Side-chain changes in a minibinder against a MobA-like protein

The target is a MobA-like NTP transferase domain-containing protein from Halanaerobiales: MTVDVLILAGAPNKGALKKITPEEHEALIKIKDMPMVEYVIKAVNRATHTGKVVVVGPREQLEEYVNEKIDLIVDSGDSLVENIQKGFEVLDTSNLVLLMTSDIPLITEDVIDEFILSCNNEEADIYYPIIPKEKNKAKYPNVKRTYVHLVEGTFTGGNMVLIKPTVLQNSIDLLRKAVLWRKKPWKLSQILGMKFIFKFLMGNLSIEEIQERVKEITGYKGVGMITEHPEIGFDVDKPSDLKLMRDKYIL

The starting design is an 87-residue minibinder: MSEEERRFLRAIYMQALRKLQELERLEEDGDDGDEDARKKRRRLKKPLRRLLKRTWAALYGGVNADDLFDDDDDDDDDDDFFDFFFR

The predicted pose of the binder on its target:
């Protein structure tokens, strides 16, 4: 099984990292003289179950600063949703696509290939990786992450997803609302329901219940994939993350 | 704070209160002999009390409703509901 890859590299450098980096886009922030996105592209190029590689981001700077092979670069637009649409249009496939962020520089080809292969065991439209807190703390004990408490345990989310483009096409308005309302639980309850939100807040929501709710709302089957590999979710978001990459984890 | 946000917080508070009262009633009736059921009920009380405290503070204490999604760990992260999916 081989899947095409879409890497999202268009996020502007406007948050906490702007205080300590000069680059205008997060993907271009350098770690050991390489742009951060290039570590992700390198892993994708070395993986054996990946096909065409499309990057959506600042095209001219990506062409200038990234040495790894990219099959096509698309200029980023004004929003995350627009950038995903642009990438899927260029890939022009009905098959699963590996959608990745550009800020997971510890990702490796073996982790990518293992994730793709683990998804073969169940037919679904969306495969989303989640990482147990225990695995994250065991490998990266000095790193703070956002965790969600579910019935099965405590997890952090990954920064990639295996997804059919038709899911986006038929759920575009829902995706826009989810992005817009991500910090507004009173609005999210209109989509998910108060019972769902209450169970989530109590830590009494199961993975199966989440999967069922996704199916109810979108009409598509989603699977939460428990992975042993914290690199999938170790994104560089704040200065402490970047310092750990530069000083400890990337040689 | 909007009326929509206030209604949401009140609904969460009232549901947490009703559930806590139900658990206390079942504990007072204490006749089930099922130790696993007692442990499960006990485990639910702490999150319910925390939720009551946080929703009350949001409604009357000038804190943000976003804080309902905060992890109790020593994280400085800006947590939101979809942070889990869109990091």
């Amino acid at each position: 099984m081989t899947v095409d890859v879409l890497i999202l590299a268009g996020a502007p450098n406007k948050g906490a990292l702007k205080k300590i980096t000069p680059e205008e886009h997060e993907a271009l922030i350098k770690i050991k003289d390489m742009p951060m996105v290039e570590y992700v592209i390198k892993a994708v190029n070395r993986a054996t179950h990946t096909g065409k590689v499309v990057v959506v981001g600042p095209r001219e700077q990506l062409e200038e600063y990234v040495n790894e092979k990219i099959d096509l670069i698309v200029d980023s637009g004004d929003s995350l949703v627009e950038n995903i649409q642009k990438g899927f249009e260029v890939l022009d496939t009905s098959n699963l696509v590996l959608l990745m962020t550009s800020d997971i520089p510890l990702i490796t080809e073996d982790v990518i290939d293992e994730f793709i292969l683990s998804c073969n065991n169940e037919e679904a439209d969306i495969y989303y990786p989640i990482i147990p807190k225990e695995k994250n703390k065991a490998k990266y004990p000095n790193v703070k992450r956002t965790y969600v408490h579910l019935v099965e345990g405590t997890f952090t989310g990954g920064n990639m997803v295996l997804i059919k483009p038709t899911v986006l096409q038929n759920s575009i308005d829902l995706l826009r609302k989810a992005v817009l309302w991500r910090k507004k639980p009173w609005k999210l309850s209109q989509i998910l329901g108060m019972k769902f939100i209450f169970k989530f807040l109590m830590g009494n929501l199961s993975i199966e219940e989440i999967q069922e709710r996704v199916k109810e709302i979108t009409g598509y089957k989603g699977v939460g994939m428990i992975t042993e590999h914290p690199e999938i979710g170790f994104d560089v978001d704040k200065p402490s993350d970047l310092k750990l990459m530069r000083d400890k984890y990337i040689l | 704070m909007s009326e929509e946000e206030r209604r949401f917080l009140r609904a969460i508070y009232m549901q947490a209160l009703r559930k806590l009262q139900e658990l206390e009633r079942l504990e007072e009736d204490g006749d089930d002999g099922d130790e696993d059921a007692r442990k499960k009920r006990r485990r639910l009380k702490k999150p319910l009390r925390r939720l009551l405290k946080r929703t009350w503070a949001a409604l009357y204490g000038g804190v943000n409703a976003d804080d309902l999604f905060d992890d109790d760990d020593d994280d400085d992260d800006d947590d939101d509901f979809f942070d889990f999916f869109f990091r």

The site includes a largely hydrophobic helical face of the target, bearing Pro185, Trp186, Met194, Phe198, Leu201 and Met202, against which the binder sets its three helices. The binder's acidic, phenylalanine-rich tail reaches further, to target Arg182 and the strands around Tyr128. Below, residues numbered up to 87 belong to the binder and higher numbers to the target. All structures and binding effects described here are computed, not measured.

Trial 1. F8V with I12L, compared with the starting design, is predicted to reduce affinity greatly. In helix 1, Phe8 originally lies against target Pro185, Trp186, Ser189, Met194 and Ile197, and Ile12 against Met194 and Leu201. The variant cannot be placed reliably. Valine probably fills too little of the ring's space, although the changes are not separated here. Neither is kept.

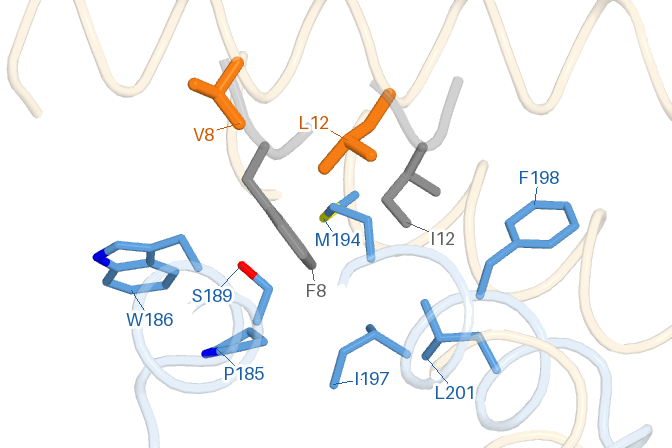
F8V and I12L overlaid on the earlier pose near target Trp186, Met194 and Leu201, with old side chains gray, new ones orange and target residues blue. Only one of the repeated predictions is pictured each time, with dashes for its possible hydrogen bonds; the text follows the consensus of the predictions, so the two can differ.

Trial 2. For F8A, D77N, F82Y and F84I, the prediction is much weaker binding than the starting design, which is retained. Besides removing the Phe8 ring, the changes neutralize Asp77, which pairs with target Lys238, and alter the tail rings resting on Leu188 (Phe82) and the Tyr128 strand surface (Phe84). No dependable binding mode emerges, and no single change can be blamed.

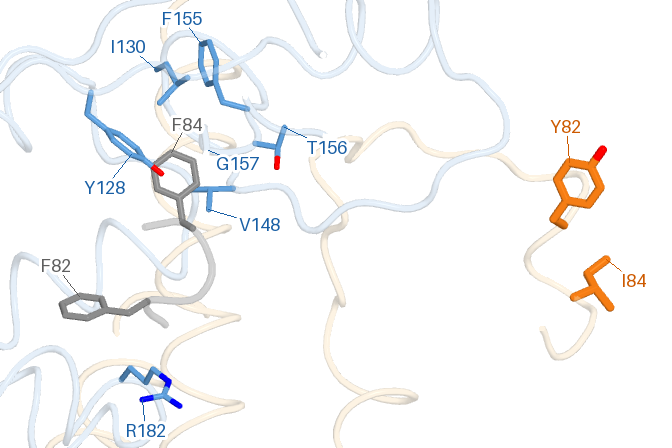
F84I and F82Y overlaid on the earlier pose near target Tyr128, Val148 and Arg182.

Trial 3. The E5D, D71N, D75N and F81W variant's modelled grip is about as tight as before. Asp5 stays on target Trp186 and hydrogen-bonds to Gln190, while Glu4 loses its contacts as the pose moves. Trp81 keeps Phe200 but trades Leu188 and Ile197 for Val148, and the asparagines contribute little contact. Gains and losses may cancel, and the starting design stays.

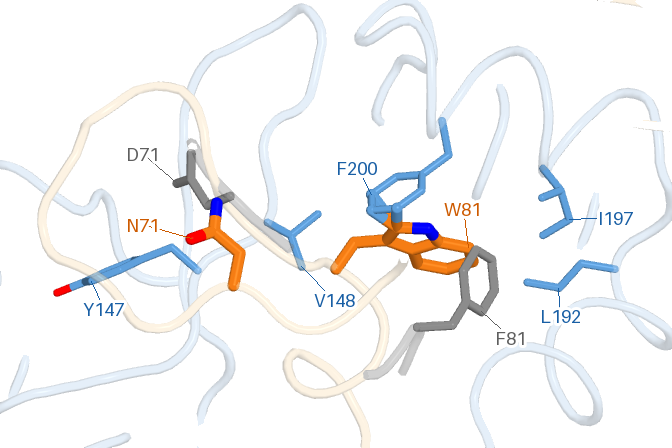
F81W and D71N near target Tyr147, Val148 and Phe200, with the old binder overlaid on the new pose.

Trial 4. F69Y with D78R, compared with the starting design, is predicted to enhance affinity. In helix 3, Tyr69 keeps target Pro185 and exchanges Phe200 and Leu201 for Trp186, perhaps because its hydroxyl favors less greasy surroundings. Arg78 grazes Thr146, whereas the aspartate had no stable partner. Either change could be responsible, and both are carried forward.

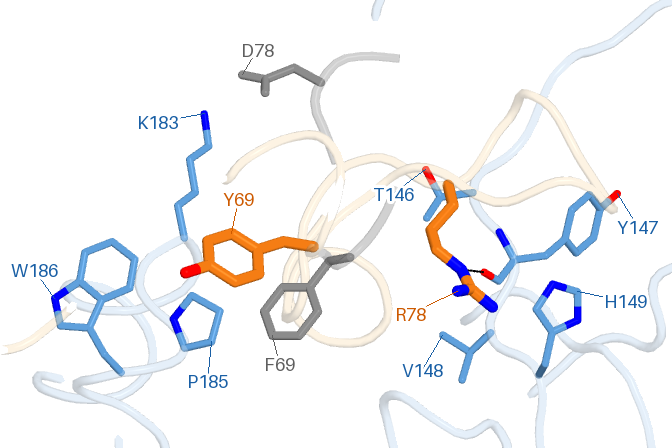
F69Y and D78R near target Thr146, Pro185 and Trp186.

Trial 5. For E5I, L68F, D76W and D79L, computed binding is weakened relative to the best design so far. Ile5 still meets target Trp186, while position 68 loses its faint contact. Trp76 reaches Leu201, and Leu79 exchanges a hydrogen bond to Thr146 for Pro185 and Phe200, as Asp80 leaves Lys183. The added hydrophobic contact apparently fails to offset the losses, and the set is dropped.

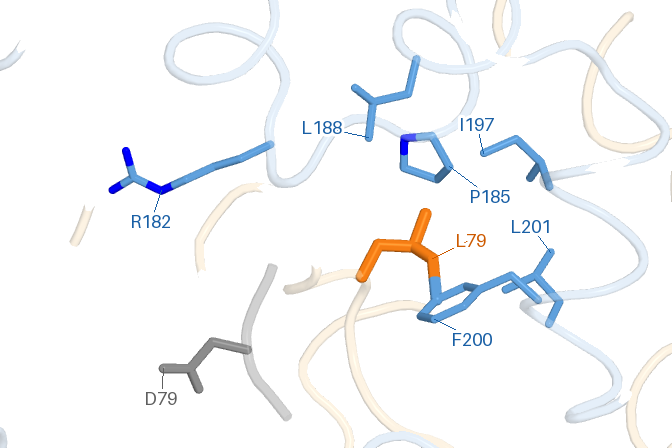
D79L near target Pro185 and Phe200, with the old binder overlaid on the new pose.

Trial 6. The E4L, D75I, F81A and F85Q variant's predicted grip is looser than before. Leu4 stays on target Trp186 but cannot reproduce the glutamate's salt bridge to Lys187 or hydrogen bond to Gln190. Position 81 releases Pro185, Ile197 and Phe200, position 85 releases Tyr128, and position 75 remains unengaged. Both polar and aromatic losses plausibly contribute, and nothing is kept.

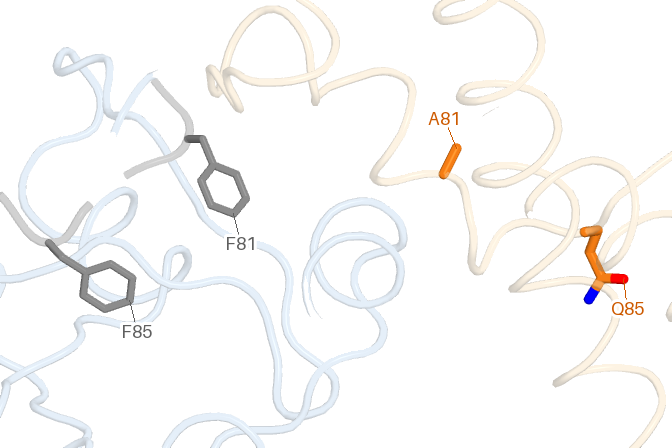
F81A and F85Q, with the old binder overlaid on the new pose and no target residue near enough to draw.

Trial 7. L68D, compared with the best design so far, is predicted to reduce affinity and is discarded. Leu68 only brushes target Leu201, and Asp68 finds no lasting partner. The binder nevertheless shifts, separating Leu51 from Met202 and Tyr69 from Pro185. Leucine may therefore matter indirectly, by helping to position helix 3.

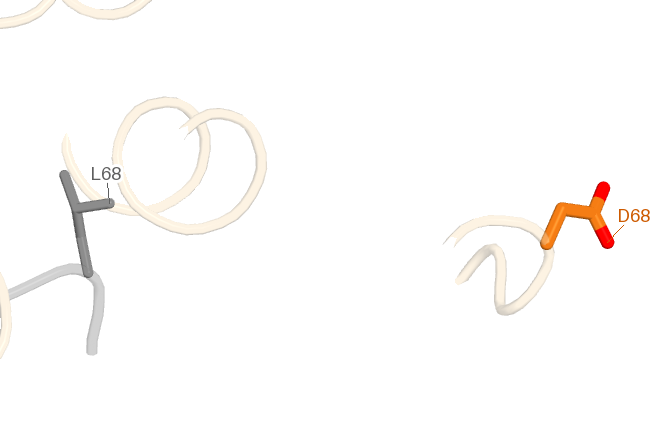
L68D, with the old binder overlaid on the new pose and no target residue within drawing range.

Trial 8. For F86Y, predicted binding is essentially unchanged relative to the best design so far. This tail ring moves from target Ala178 and Val179 to Pro185. Phe81 and Phe85 gain contacts while Tyr69, Asp80 and Phe82 lose some, suggesting that the tail has comparable alternative arrangements. Phe86 is retained.

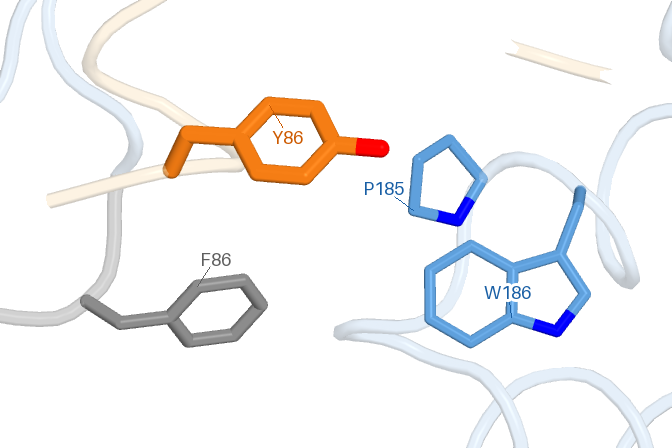
F86Y near target Pro185 and Trp186, with the old binder overlaid on the new pose.

Trial 9. The E4R, F8L, D74E and F82L variant's computed grip is far looser than before, and its placement is uncertain. Arginine reverses the charge that paired with target Lys187, and leucines replace the rings at the Trp186 patch (Phe8) and beside Ala178 and Leu188 (Phe82). Asp74 had no regular partner. Repulsion and poorer filling are both possible causes, and the set is dropped.

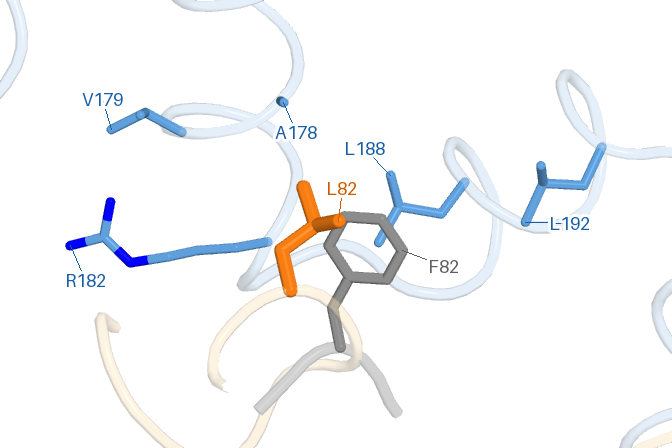
F82L near target Ala178, Arg182 and Leu188.

Trial 10. A11L, A16V, L44V and F82W together are predicted to reduce affinity sharply against the best design so far. Beforehand, Ala11 and Leu44 skim target Met194 and Met202 respectively, Ala16 meets Phe198, and Phe82 rests on Ala178 and Leu188. Larger side chains at 11, 16 or 82 could crowd the interface, but no trustworthy pose confirms this. None is kept.

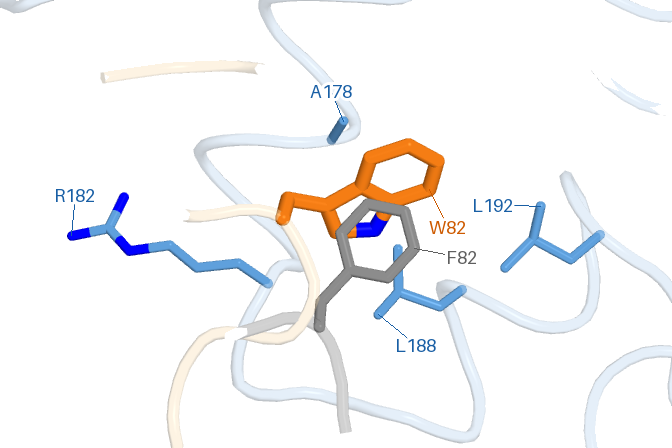
F82W near target Ala178, Leu188 and Leu192.

Trial 11. For E5R with R78K, modelled binding is greatly weakened relative to the best design so far, which stands. Glu5 lay against target Trp186 and Arg78 only grazed Thr146, yet the variant has no well-defined placement. These modest contacts do not explain so large a loss, though a positive charge at position 5 may be unwelcome near Lys187.

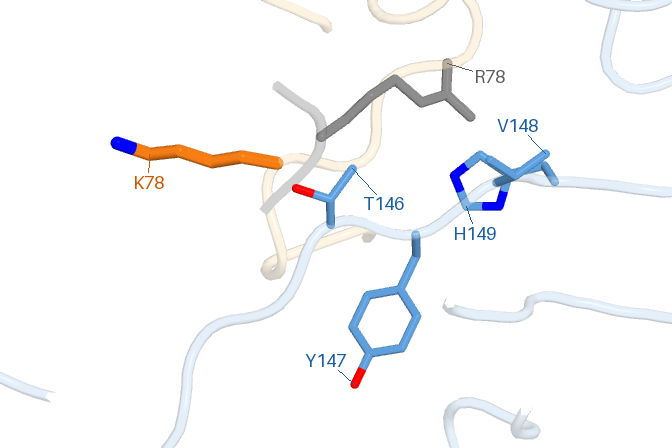
R78K overlaid on the earlier pose near target Thr146, Tyr147 and His149.

Trial 12. The F8L variant's predicted grip is far looser than before, with no reliable binding mode. This trial isolates position 8. Leucine is hydrophobic too, so the patch lined by target Pro185, Trp186, Met194 and Ile197 appears to need a ring's size and flat surface. That could also account for trials 1, 2 and 9. Phe8 stays.

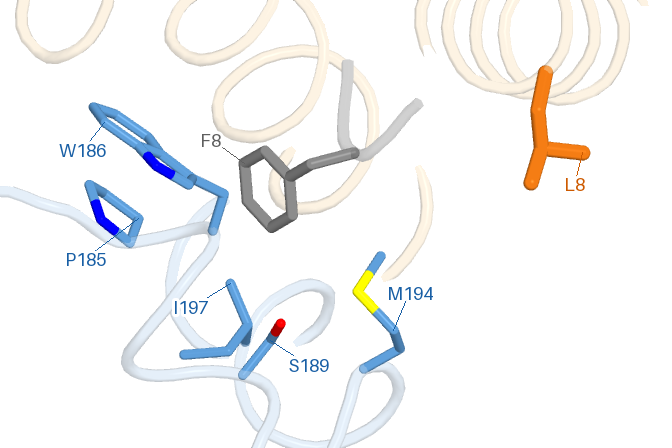
F8L overlaid on the earlier pose near target Pro185, Trp186 and Met194.

Trial 13. Q15M, compared with the best design so far, is predicted to enhance affinity. In helix 1, Gln15 contacts target Phe198, whereas Met15 covers both Phe198 and Met194. The pose adjusts, bringing Leu44 onto Met202. A flexible nonpolar side chain likely suits this hydrophobic surface better than an amide does. The change is carried forward.

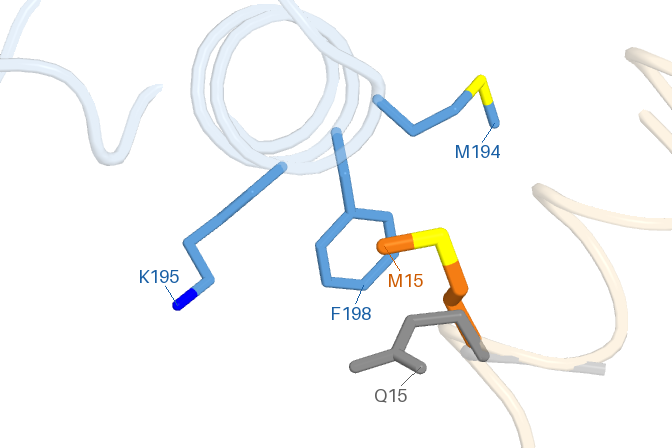
Q15M near target Met194, Lys195 and Phe198.

Trial 14. For E4D with E5R, predicted binding is weakened relative to the best design so far. The shorter Asp4 keeps the salt bridge to target Lys187 but loses Trp186 and Gln190. Arg5 still lies on Trp186, while Tyr69 leaves Pro185 and Trp186 as the binder shifts. Lost reach, reversed charge or both may be responsible, and neither change is kept.

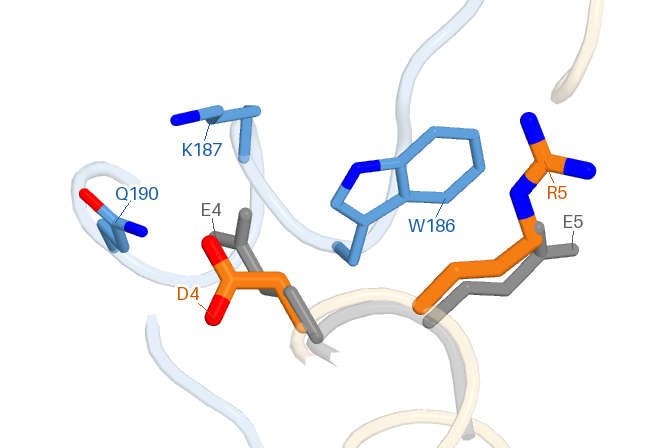
E4D and E5R near target Trp186, Lys187 and Gln190.

Trial 15. The R87K variant's modelled grip is about the same as before. The terminal lysine keeps the hydrogen bond to the backbone of target Gly157 but loses that to Asn159, while Phe84 gains Phe155. Either long basic side chain seems adequate, and Arg87 remains.

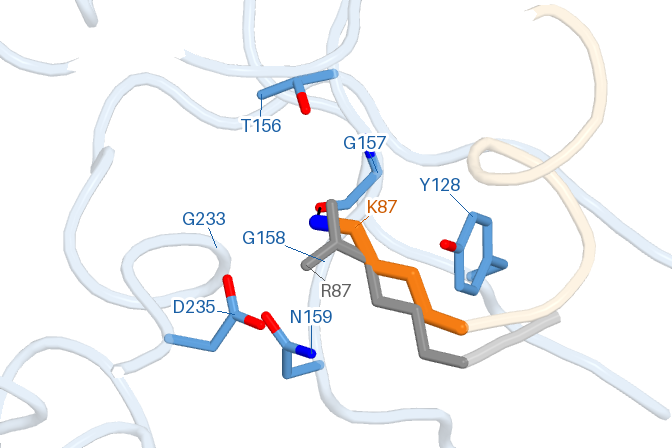
R87K near target Gly157, Asn159 and Asp235.

Trial 16. F8W, compared with the best design so far, is predicted to roughly preserve affinity. Trp8 keeps target Pro185, Trp186 and Met194, loses Ile197 and hydrogen-bonds to Ser189. The accompanying shift takes Ile12 off Phe198 and Tyr69 off Pro185 and Trp186. The result fits a need for an aromatic ring here, but the variant is not adopted.

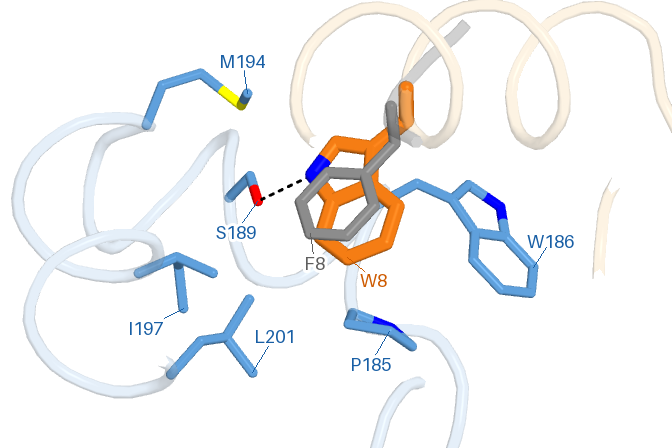
F8W near target Trp186, Ser189 and Met194.

Trial 17. For F8W, K40E, L48A and D77E, computed binding is improved relative to the best design so far, and all are kept. Trp8 again bonds to target Ser189 and now reaches Leu201. Where Asp77 only skimmed Arg145, Glu77 forms a salt bridge with Lys133 and rests on His149. Ala48 retains Met202, and previously unengaged position 40 brushes Asn204. The shifted pose brings Lys19 onto Phe198 and Arg43 to the Gly203 backbone. Since F8W alone is neutral, the gain presumably requires at least one accompanying change.

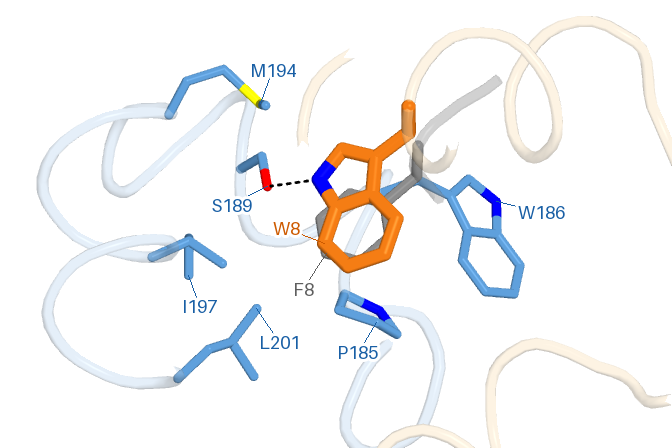
F8W near target Trp186, Ser189 and Leu201.

The best design overall combines F8W, Q15M, K40E, L48A, F69Y, D77E and D78R, and is predicted to bind far better than the start: MSEEERRWLRAIYMMALRKLQELERLEEDGDDGDEDARKERRRLKKPARRLLKRTWAALYGGVNADDLYDDDDDDDERDDFFDFFFR

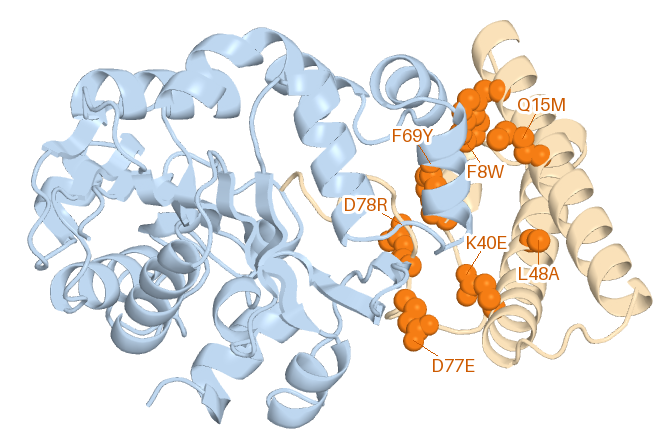
The final complex, with the target pale blue, the binder pale orange and side chains that differ from the start as orange spheres.

The predictions favor an aromatic anchor at binder position 8, phenylalanine or tryptophan, against target Pro185, Trp186 and Met194. They also favor methionine over glutamine at 15. In the confidently modelled final interface, Ile12, Met15, Ala16, Leu44, Pro47, Ala48 and Leu51 provide nonpolar cover for target Met194, Phe198, Leu201 and Met202. Evidence from grouped changes is less certain, but supports glutamate at 4 facing Lys187 and Gln190, an acidic residue at 5, Tyr69 with Arg78, and Glu77 facing Lys133. It also supports an aromatic tail, with a ring at 81 and phenylalanines at 82, 84 and 85, while single changes show tolerance for tyrosine at 86 and lysine at 87.

The predictions argue most clearly against a smaller aliphatic residue at 8 and aspartate in place of Leu68. More tentatively, they disfavor arginine at 4 or 5, extra bulk at 11, 16 or 82, and replacing tail acids with hydrophobic residues merely to add contact.